# Nanobody variants against ribosomal protein uL23

The target was the bacterial large ribosomal subunit protein uL23.

Target sequence: MRDPRTIILAPIITEKSMYLKEKYNQVSFWVDPSANKIEIKKAVEDLFKVKVVDVQTIRVKGKPKGGFRNPGRTSIRKKAIVRLAEGQTIEFFETL

Starting nanobody, numbered sequentially along the chain: EVQLVESGGGLVQAGGSLRLFCAASGFSVSDAFVAWLRQAPGKRREWVAYIMNNGLTDYADSVRDRFTISRDNAKNTVSLQMNSLKPEDTAIYFCAAQQLGGGSYRSPSDSRLHWGQGTQVTVSS

Here is the predicted structure of the unmutated complex.
């Protein structure tokens, strides 16, 4: 199994992601685009010592970059929405 | 035993700078998500900045471009450089660390989130 720290890149902290956490016990992360749901589940469970019951992934197009002479896009990103088992939380997200 | 200790708070004039430090013992800051949060009187606690174990950082919009979070693994500390301070930045500042990986945590009494006691920052106009 890959190092969980290379799979889970950053928390996603937005009004929408915090609503999902409050209402559905779902926490959102940016993840390595090559990671699959099984890897993401295991990574979250290993890093935070919680039980994960579901993972949804969303591929997100890169943003336009460069100027007029060299247009392009940033790399594709992957968002993971991770549902924790009832009664489980990641305390860090409770403080945000 | 895990412990976080903040330092560097104080009184400063608007436009001034302060540097806060969070010293960790009992775990490595490179194995944690570490954040600074603040709480002003009569207001809810809010996040200010965080640094991930992989070194990625992010900031609340209210402090972006004025504050810089950084980590010194050799000293096992996380710091917050605060520039261009405003009276609105007056608060008690806390560091918090979420340990990552290692042992098993299934006990309600065994928290993996650790808090410092806080350090007061006061910005006068």
């Amino acid at each position: 199994m890959r190092d969980p720290r290379t799979i889970i890149l950053a928390p996603i902290i937005t009004e929408k992601s915090m609503y999902l956490k409050e209402k559905y016990n779902q926490v959102s992360f940016w993840v390595d685009p090559s990671a699959n749901k099984i890897e993401i589940k295991k990574a979250v469970e290993d890093l935070f010592k919680v039980k994960v019951v579901d993972v949804q992934t969303i591929r997100v197009k890169g943003k336009p970059k460069g100027g007029f002479r060299n247009p392009g896009r940033t790399s594709i990103r992957k968002k993971a929405i991770v549902r924790l088992a009832e009664g489980q939380t990641i305390e860090f997200f409770e403080t945000l | 035993e895990v412990q976080l200790v903040e330092s560097g708070g104080g009184l400063v004039q608007a436009g001034g700078s302060l540097r806060l430090f969070c010293a960790a013992s009992g775990f490595s800051v490179s194995d944690a998500f570490v954040a600074w949060l603040r709480q002003a009187p009569g207001k809810r606690r809010e996040w200010v900045a965080y640094i991930m174990n992989n070194g990625l950082t992010d900031y609340a919009d209210s402090v972006r471009d004025r504050f810089t979070i950084s980590r010194d693994n050799a000293k096992n500390t996380v710091s917050l450089q605060m520039n261009s301070l405003k009276p609105e930045d007056t608060a008690i500042y806390f560091c918090a660390a979420q340990q990552l990986g290692g042992g098993s945590y299934r006990s309600p009494s065994d928290s993996r989130l650790h808090w410092g006691q806080g350090t007061q920052v006061t910005v006068s106009s």

All structures and outcomes here were computed, and none was confirmed by experiment.

## Trial 1: Q98R

The predicted affinity with Q98R trailed far behind that of the parent, the best design so far. In the binder's CDR3, Gln98 had rested against target Phe48 and Phe92 and hydrogen-bonded to the Phe92 backbone. The arginine variant could not be placed reliably, perhaps because a charge was hard to bury between aromatic rings. Gln98 stayed.

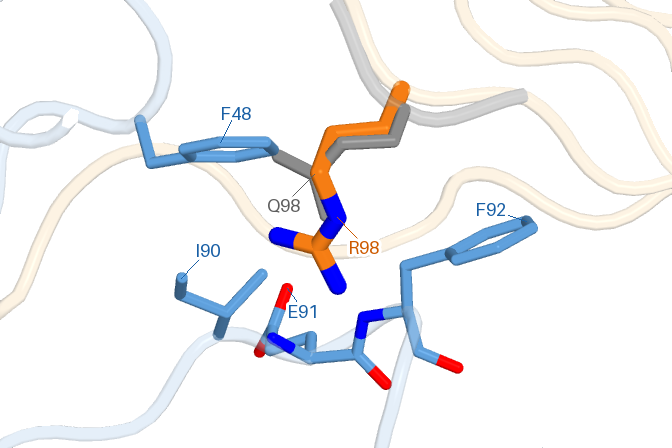
Q98R laid onto the parent's pose near target Phe48 and Phe92, with the old side chain gray, the new one orange and target residues blue. In every panel, a dashed line is a polar contact in that particular model; some don't hold up in repeat predictions, and the text doesn't count them.

## Trial 2: R112M

When R112M was introduced into the parent, modelled binding weakened. Arg112 in CDR3 had lain against target Lys49, so removing a positive charge might have looked helpful. With no trustworthy pose for the methionine variant, the loss went unexplained, and arginine was kept.

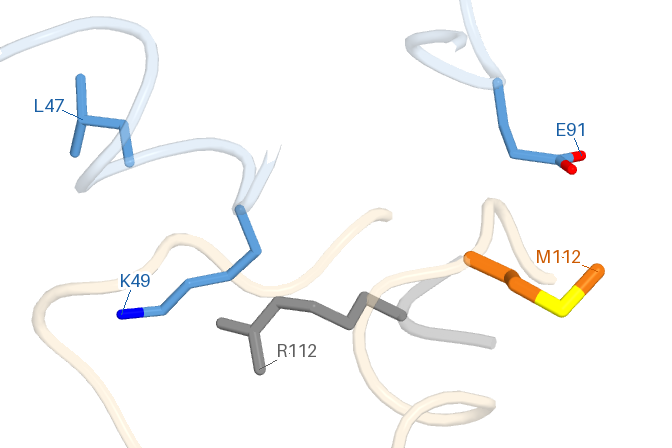
R112M with target Leu47, Lys49 and Glu91.

## Trial 3: L100H

L100H made the nanobody a worse binder in the prediction. Leu100 in CDR3 had nestled against Leu47 and Phe48 on a target helix. Histidine gave no dependable pose and was dropped; its polar ring probably suited this greasy patch poorly.

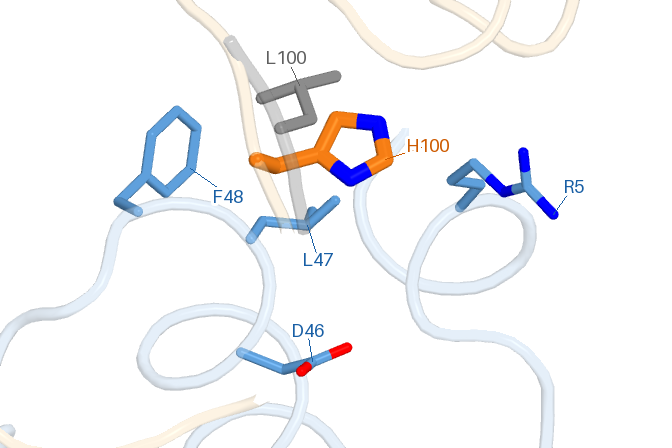
L100H with target Asp46, Leu47 and Phe48.

## Trial 4: L100F

Introducing L100F sharply decreased the expected affinity. Phenylalanine preserved the hydrophobic character of the binder's Leu100, yet left the binding mode uncertain. Together with the histidine result, this suggested that target Leu47 and Phe48 preferred a branched aliphatic chain to a flat ring. Leucine remained.

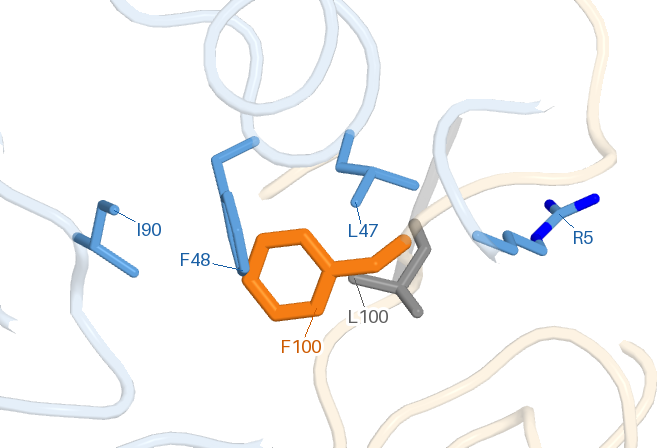
L100F laid onto the parent's pose near target Leu47 and Phe48.

## Trial 5: Y50W

With Y50W, affinity was predicted to stay about level. Tyr50 in CDR2 had touched target Pro11 and Ile13, whereas tryptophan touched only Pro11. The larger ring seemed tolerable but brought no advantage, so the parent kept tyrosine.

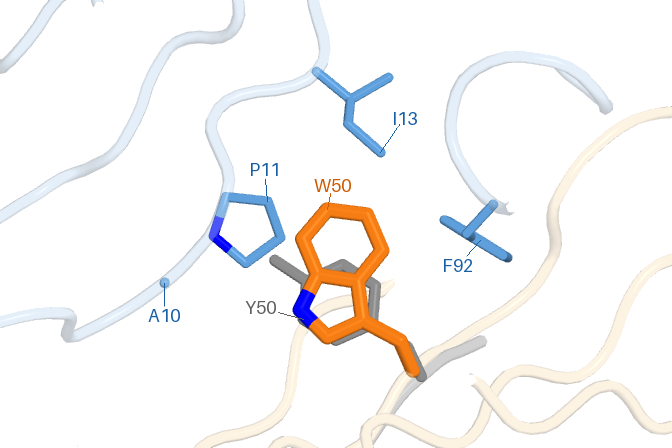
Y50W with target Pro11, Ile13 and Phe92.

## Trial 6: D31Y

D31Y came out of the computation as a probable wash. Asp31 in CDR1 had formed a salt bridge with target Arg5, and tyrosine leaned against that same arginine. Ring packing may have made up for the lost charge pair. The change was not kept.

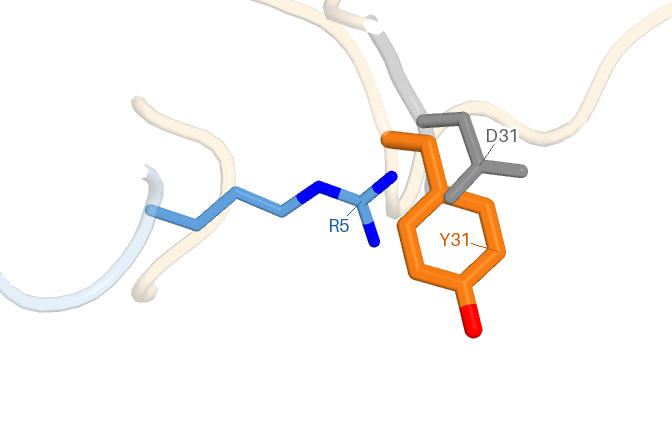
D31Y with target Arg5.

## Trial 7: N53Y

The predicted affinity conferred by N53Y exceeded the parent's. Asn53 in CDR2 had touched target Arg5; tyrosine held that contact and added a hydrogen bond to the backbone of target Ile8. Its longer reach plausibly explained the gain. Elsewhere, binder Tyr50 met target Ala10, while binder Gln98 stopped packing against target Phe92. N53Y was carried forward.

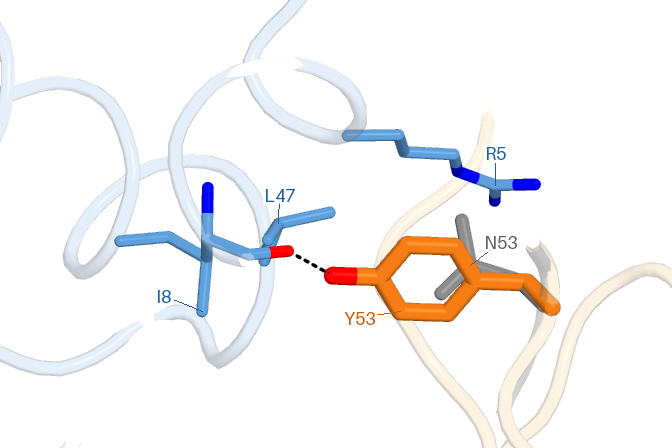
N53Y with target Arg5, Ile8 and Leu47.

## Trial 8: Q98Y

When Q98Y entered the new parent, computed binding weakened. The binder's Gln98 had touched target Phe48 and hydrogen-bonded to the backbone of target Phe92. Tyrosine lay against both residues but lost the bond, and binder Tyr50 slipped off target Ala10. Added packing apparently could not replace the polar link, so glutamine stayed.

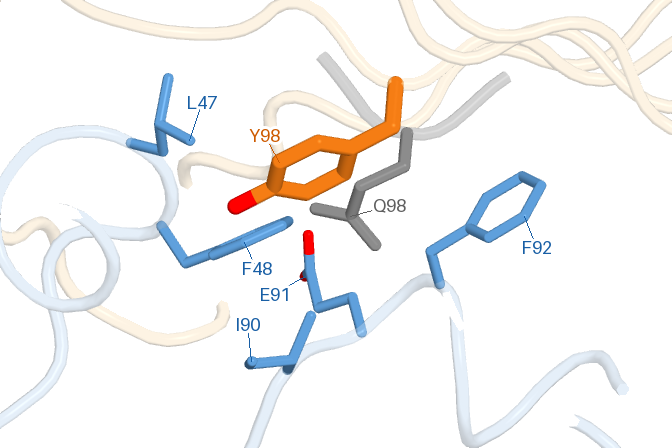
Q98Y with target Phe48, Glu91 and Phe92.

## Trial 9: F33L

F33L made the nanobody a better binder in the model. Phe33 in CDR1 had contacted target Phe48 and Phe92; the smaller leucine reached Phe93 as well, suggesting a closer fit in this aromatic cluster.

Neighbors shifted too. Binder Tyr50 gained target Leu96 but lost Ala10 and a hydrogen bond to the Pro11 backbone. Binder Leu56 picked up target Ala10, and binder Trp47 left target Ile13. F33L joined N53Y in the parent.

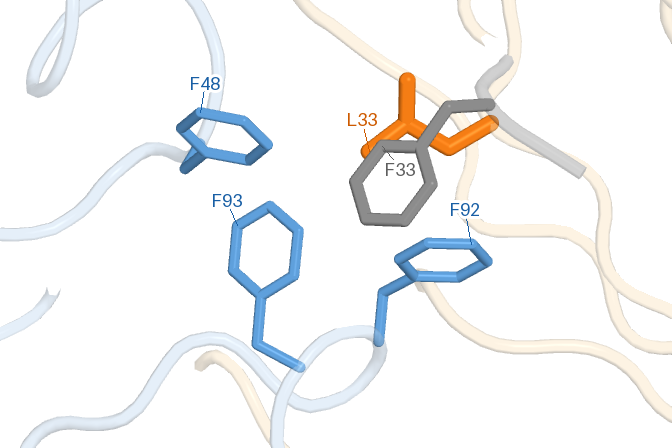
F33L with target Phe48, Phe92 and Phe93.

## Trial 10: Y50I

Introducing Y50I left predicted affinity essentially unchanged. Binder Tyr50 now sat against target Pro11, Phe92 and Leu96, and isoleucine retained all but Leu96. Nearby adjustments, including binder Trp47 meeting target Ile13 and binder Met52 meeting target Ala10, may have compensated. A ring seemed dispensable here, although tyrosine was retained.

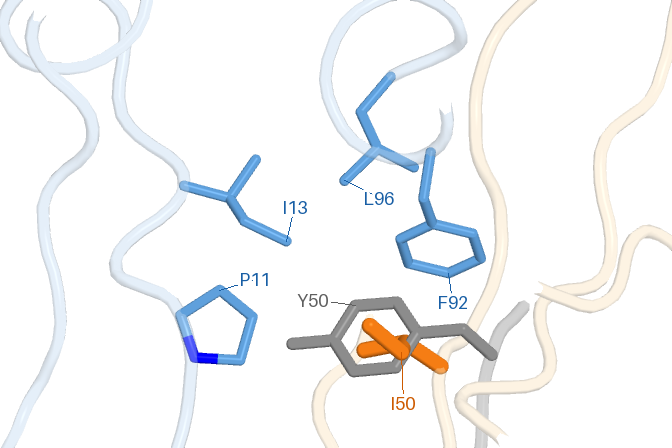
Y50I with target Pro11, Ile13, Phe92 and Leu96.

## Trial 11: S109D

With S109D, affinity was expected to stay put. Neither serine nor aspartate at this CDR3 position made lasting contact with the target, so the new charge probably had little to act on. The parent was left as it was.

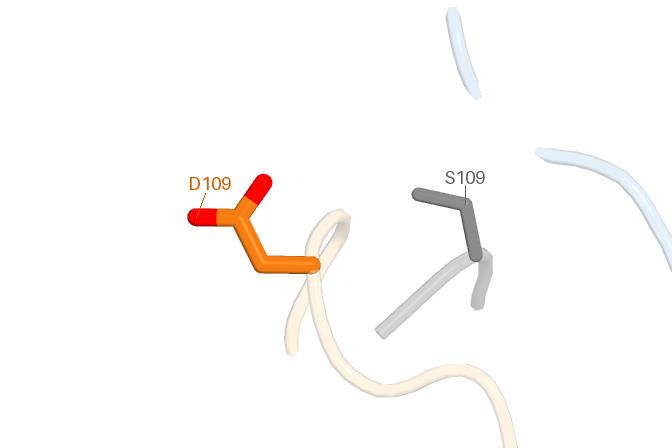
S109D with the parent laid onto the variant's pose and no target residue near enough to draw.

## Trial 12: G102D

The prediction for G102D was a likely draw. Gly102 in CDR3 had only grazed target Lys49, and aspartate merely brushed Lys49 and Asp46 without forming a salt bridge. The backbone of binder Leu113 gained a hydrogen bond to target Glu91, to no evident benefit. Glycine stayed.

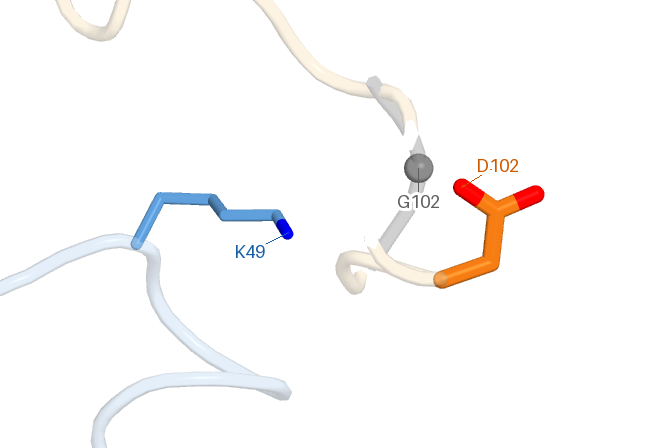
G102D with target Lys49.

## Trial 13: L113R

The modelled affinity with L113R fell short of the parent's. Leu113 in CDR3 had pressed against target Glu91 and Phe92. Arginine kept Glu91, bonded to it through its own backbone, and traded Phe92 for target Thr95. Among other shifts, binder Leu33 lost target Phe93 and binder Tyr50 lost target Leu96. Thinner hydrophobic packing likely outweighed the new contacts, and the change was discarded.

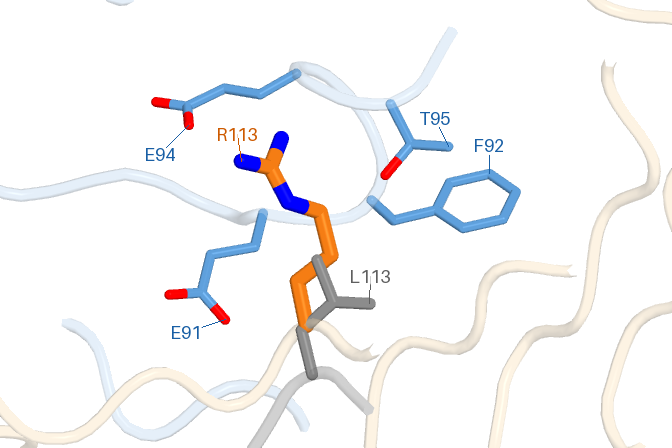
L113R with target Glu91, Phe92 and Thr95.

## Trial 14: Y50K

When Y50K was placed in the parent, predicted binding weakened greatly. The binder's Tyr50 had faced target Pro11, Phe92 and Leu96, all nonpolar, and lysine yielded no convincing complex. Since isoleucine had been tolerated, a buried charge was a likelier cause than the missing ring. Tyrosine remained.

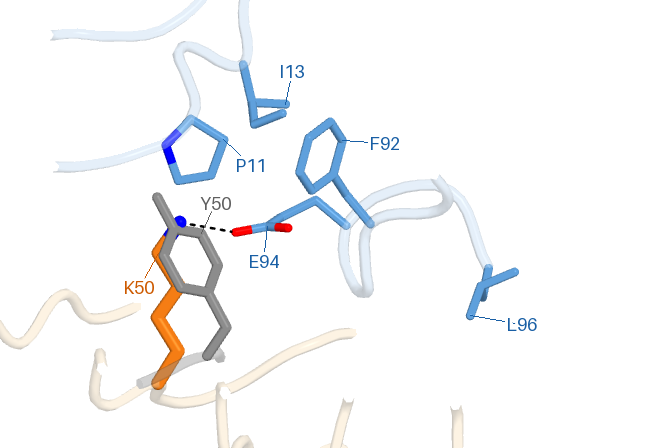
Y50K with target Pro11, Phe92 and Leu96.

## Trial 15: L56Y

L56Y made the nanobody bind better, according to the prediction. Both leucine and tyrosine at this CDR2 position rested on Ala10 in a target strand, so the contacts did not explain the gain. A broad ring may simply have covered the small alanine more fully. L56Y was carried forward.

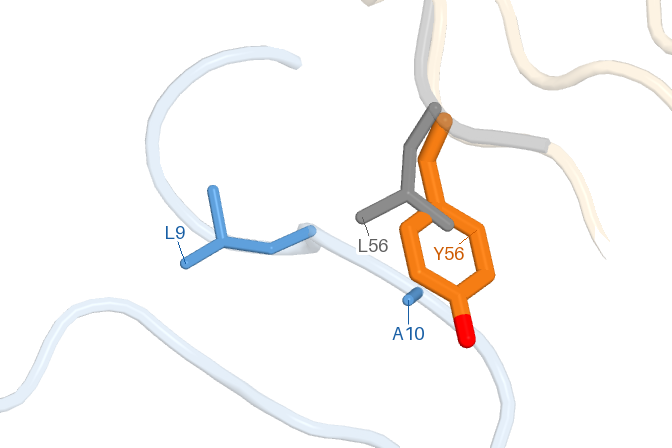
L56Y with target Leu9 and Ala10.

## Trial 16: Y50W

Introducing Y50W into this later parent decreased its computed affinity. Binder Tyr50 had touched target Pro11, Phe92 and Leu96, whereas tryptophan touched Pro11 and Ile13. Binder Leu33 also lost target Phe48 and Phe93, which new contacts from binder Met52 and Gly102 apparently did not offset. The same change had been neutral in trial 5, so the repacked interface may have had less room for it. Tyrosine was kept.

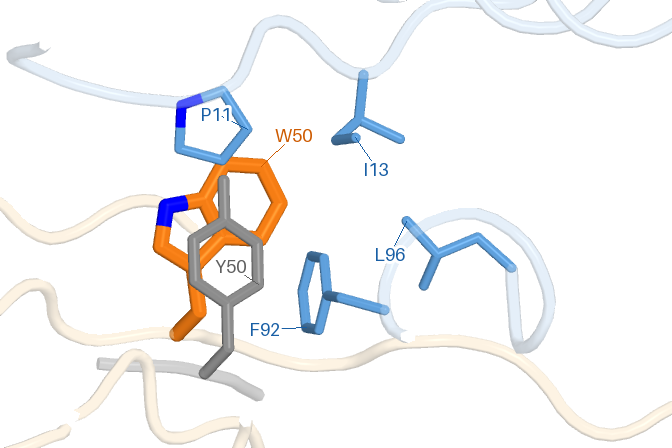
Y50W with target Pro11, Ile13, Phe92 and Leu96.

## F33L, N53Y and L56Y together

The best design combined F33L, N53Y and L56Y. It ranked far above the start in predicted binding, and its interface was modelled with moderate confidence.

Final sequence: EVQLVESGGGLVQAGGSLRLFCAASGFSVSDALVAWLRQAPGKRREWVAYIMYNGYTDYADSVRDRFTISRDNAKNTVSLQMNSLKPEDTAIYFCAAQQLGGGSYRSPSDSRLHWGQGTQVTVSS

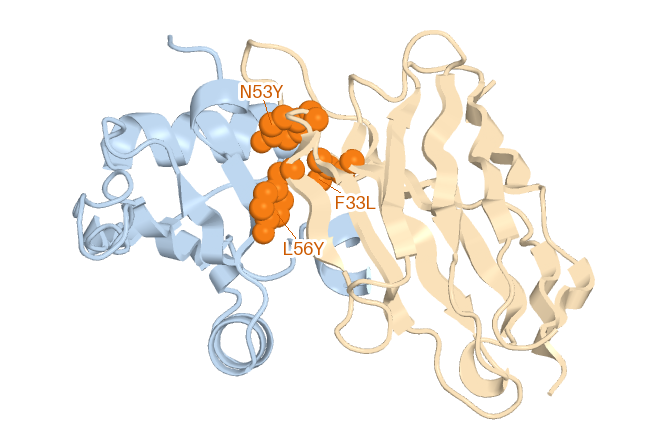
The final complex, with the target pale blue, the binder pale orange and the side chains changed by F33L, N53Y and L56Y as orange spheres.

The predictions favored a binder that covered the target's hydrophobic patch of Leu47, Phe48, Phe92 and Phe93 with leucines at positions 33, 100 and 113. Shape seemed to matter, since leucine beat phenylalanine at both 33 and 100. Among these nonpolar contacts, binder position 98 did best as a glutamine bonded to the backbone of target Phe92.

Along the target stretch from Arg5 to Pro11, the predictions favored binder tyrosines at 53, reaching the target's Ile8 backbone, and at 56, covering its Ala10. Binder position 50 suited an uncharged, largely hydrophobic side chain such as tyrosine or isoleucine, and position 31 accepted aspartate or tyrosine. Arginine outdid methionine at 112 for unclear reasons, while aspartate at 102 or 109 added nothing.

The changes to avoid in the binder, as modelled, were positive charges at 50, 98 or 113, rings at 98 or 100, and tryptophan at 50 once the surrounding interface had repacked.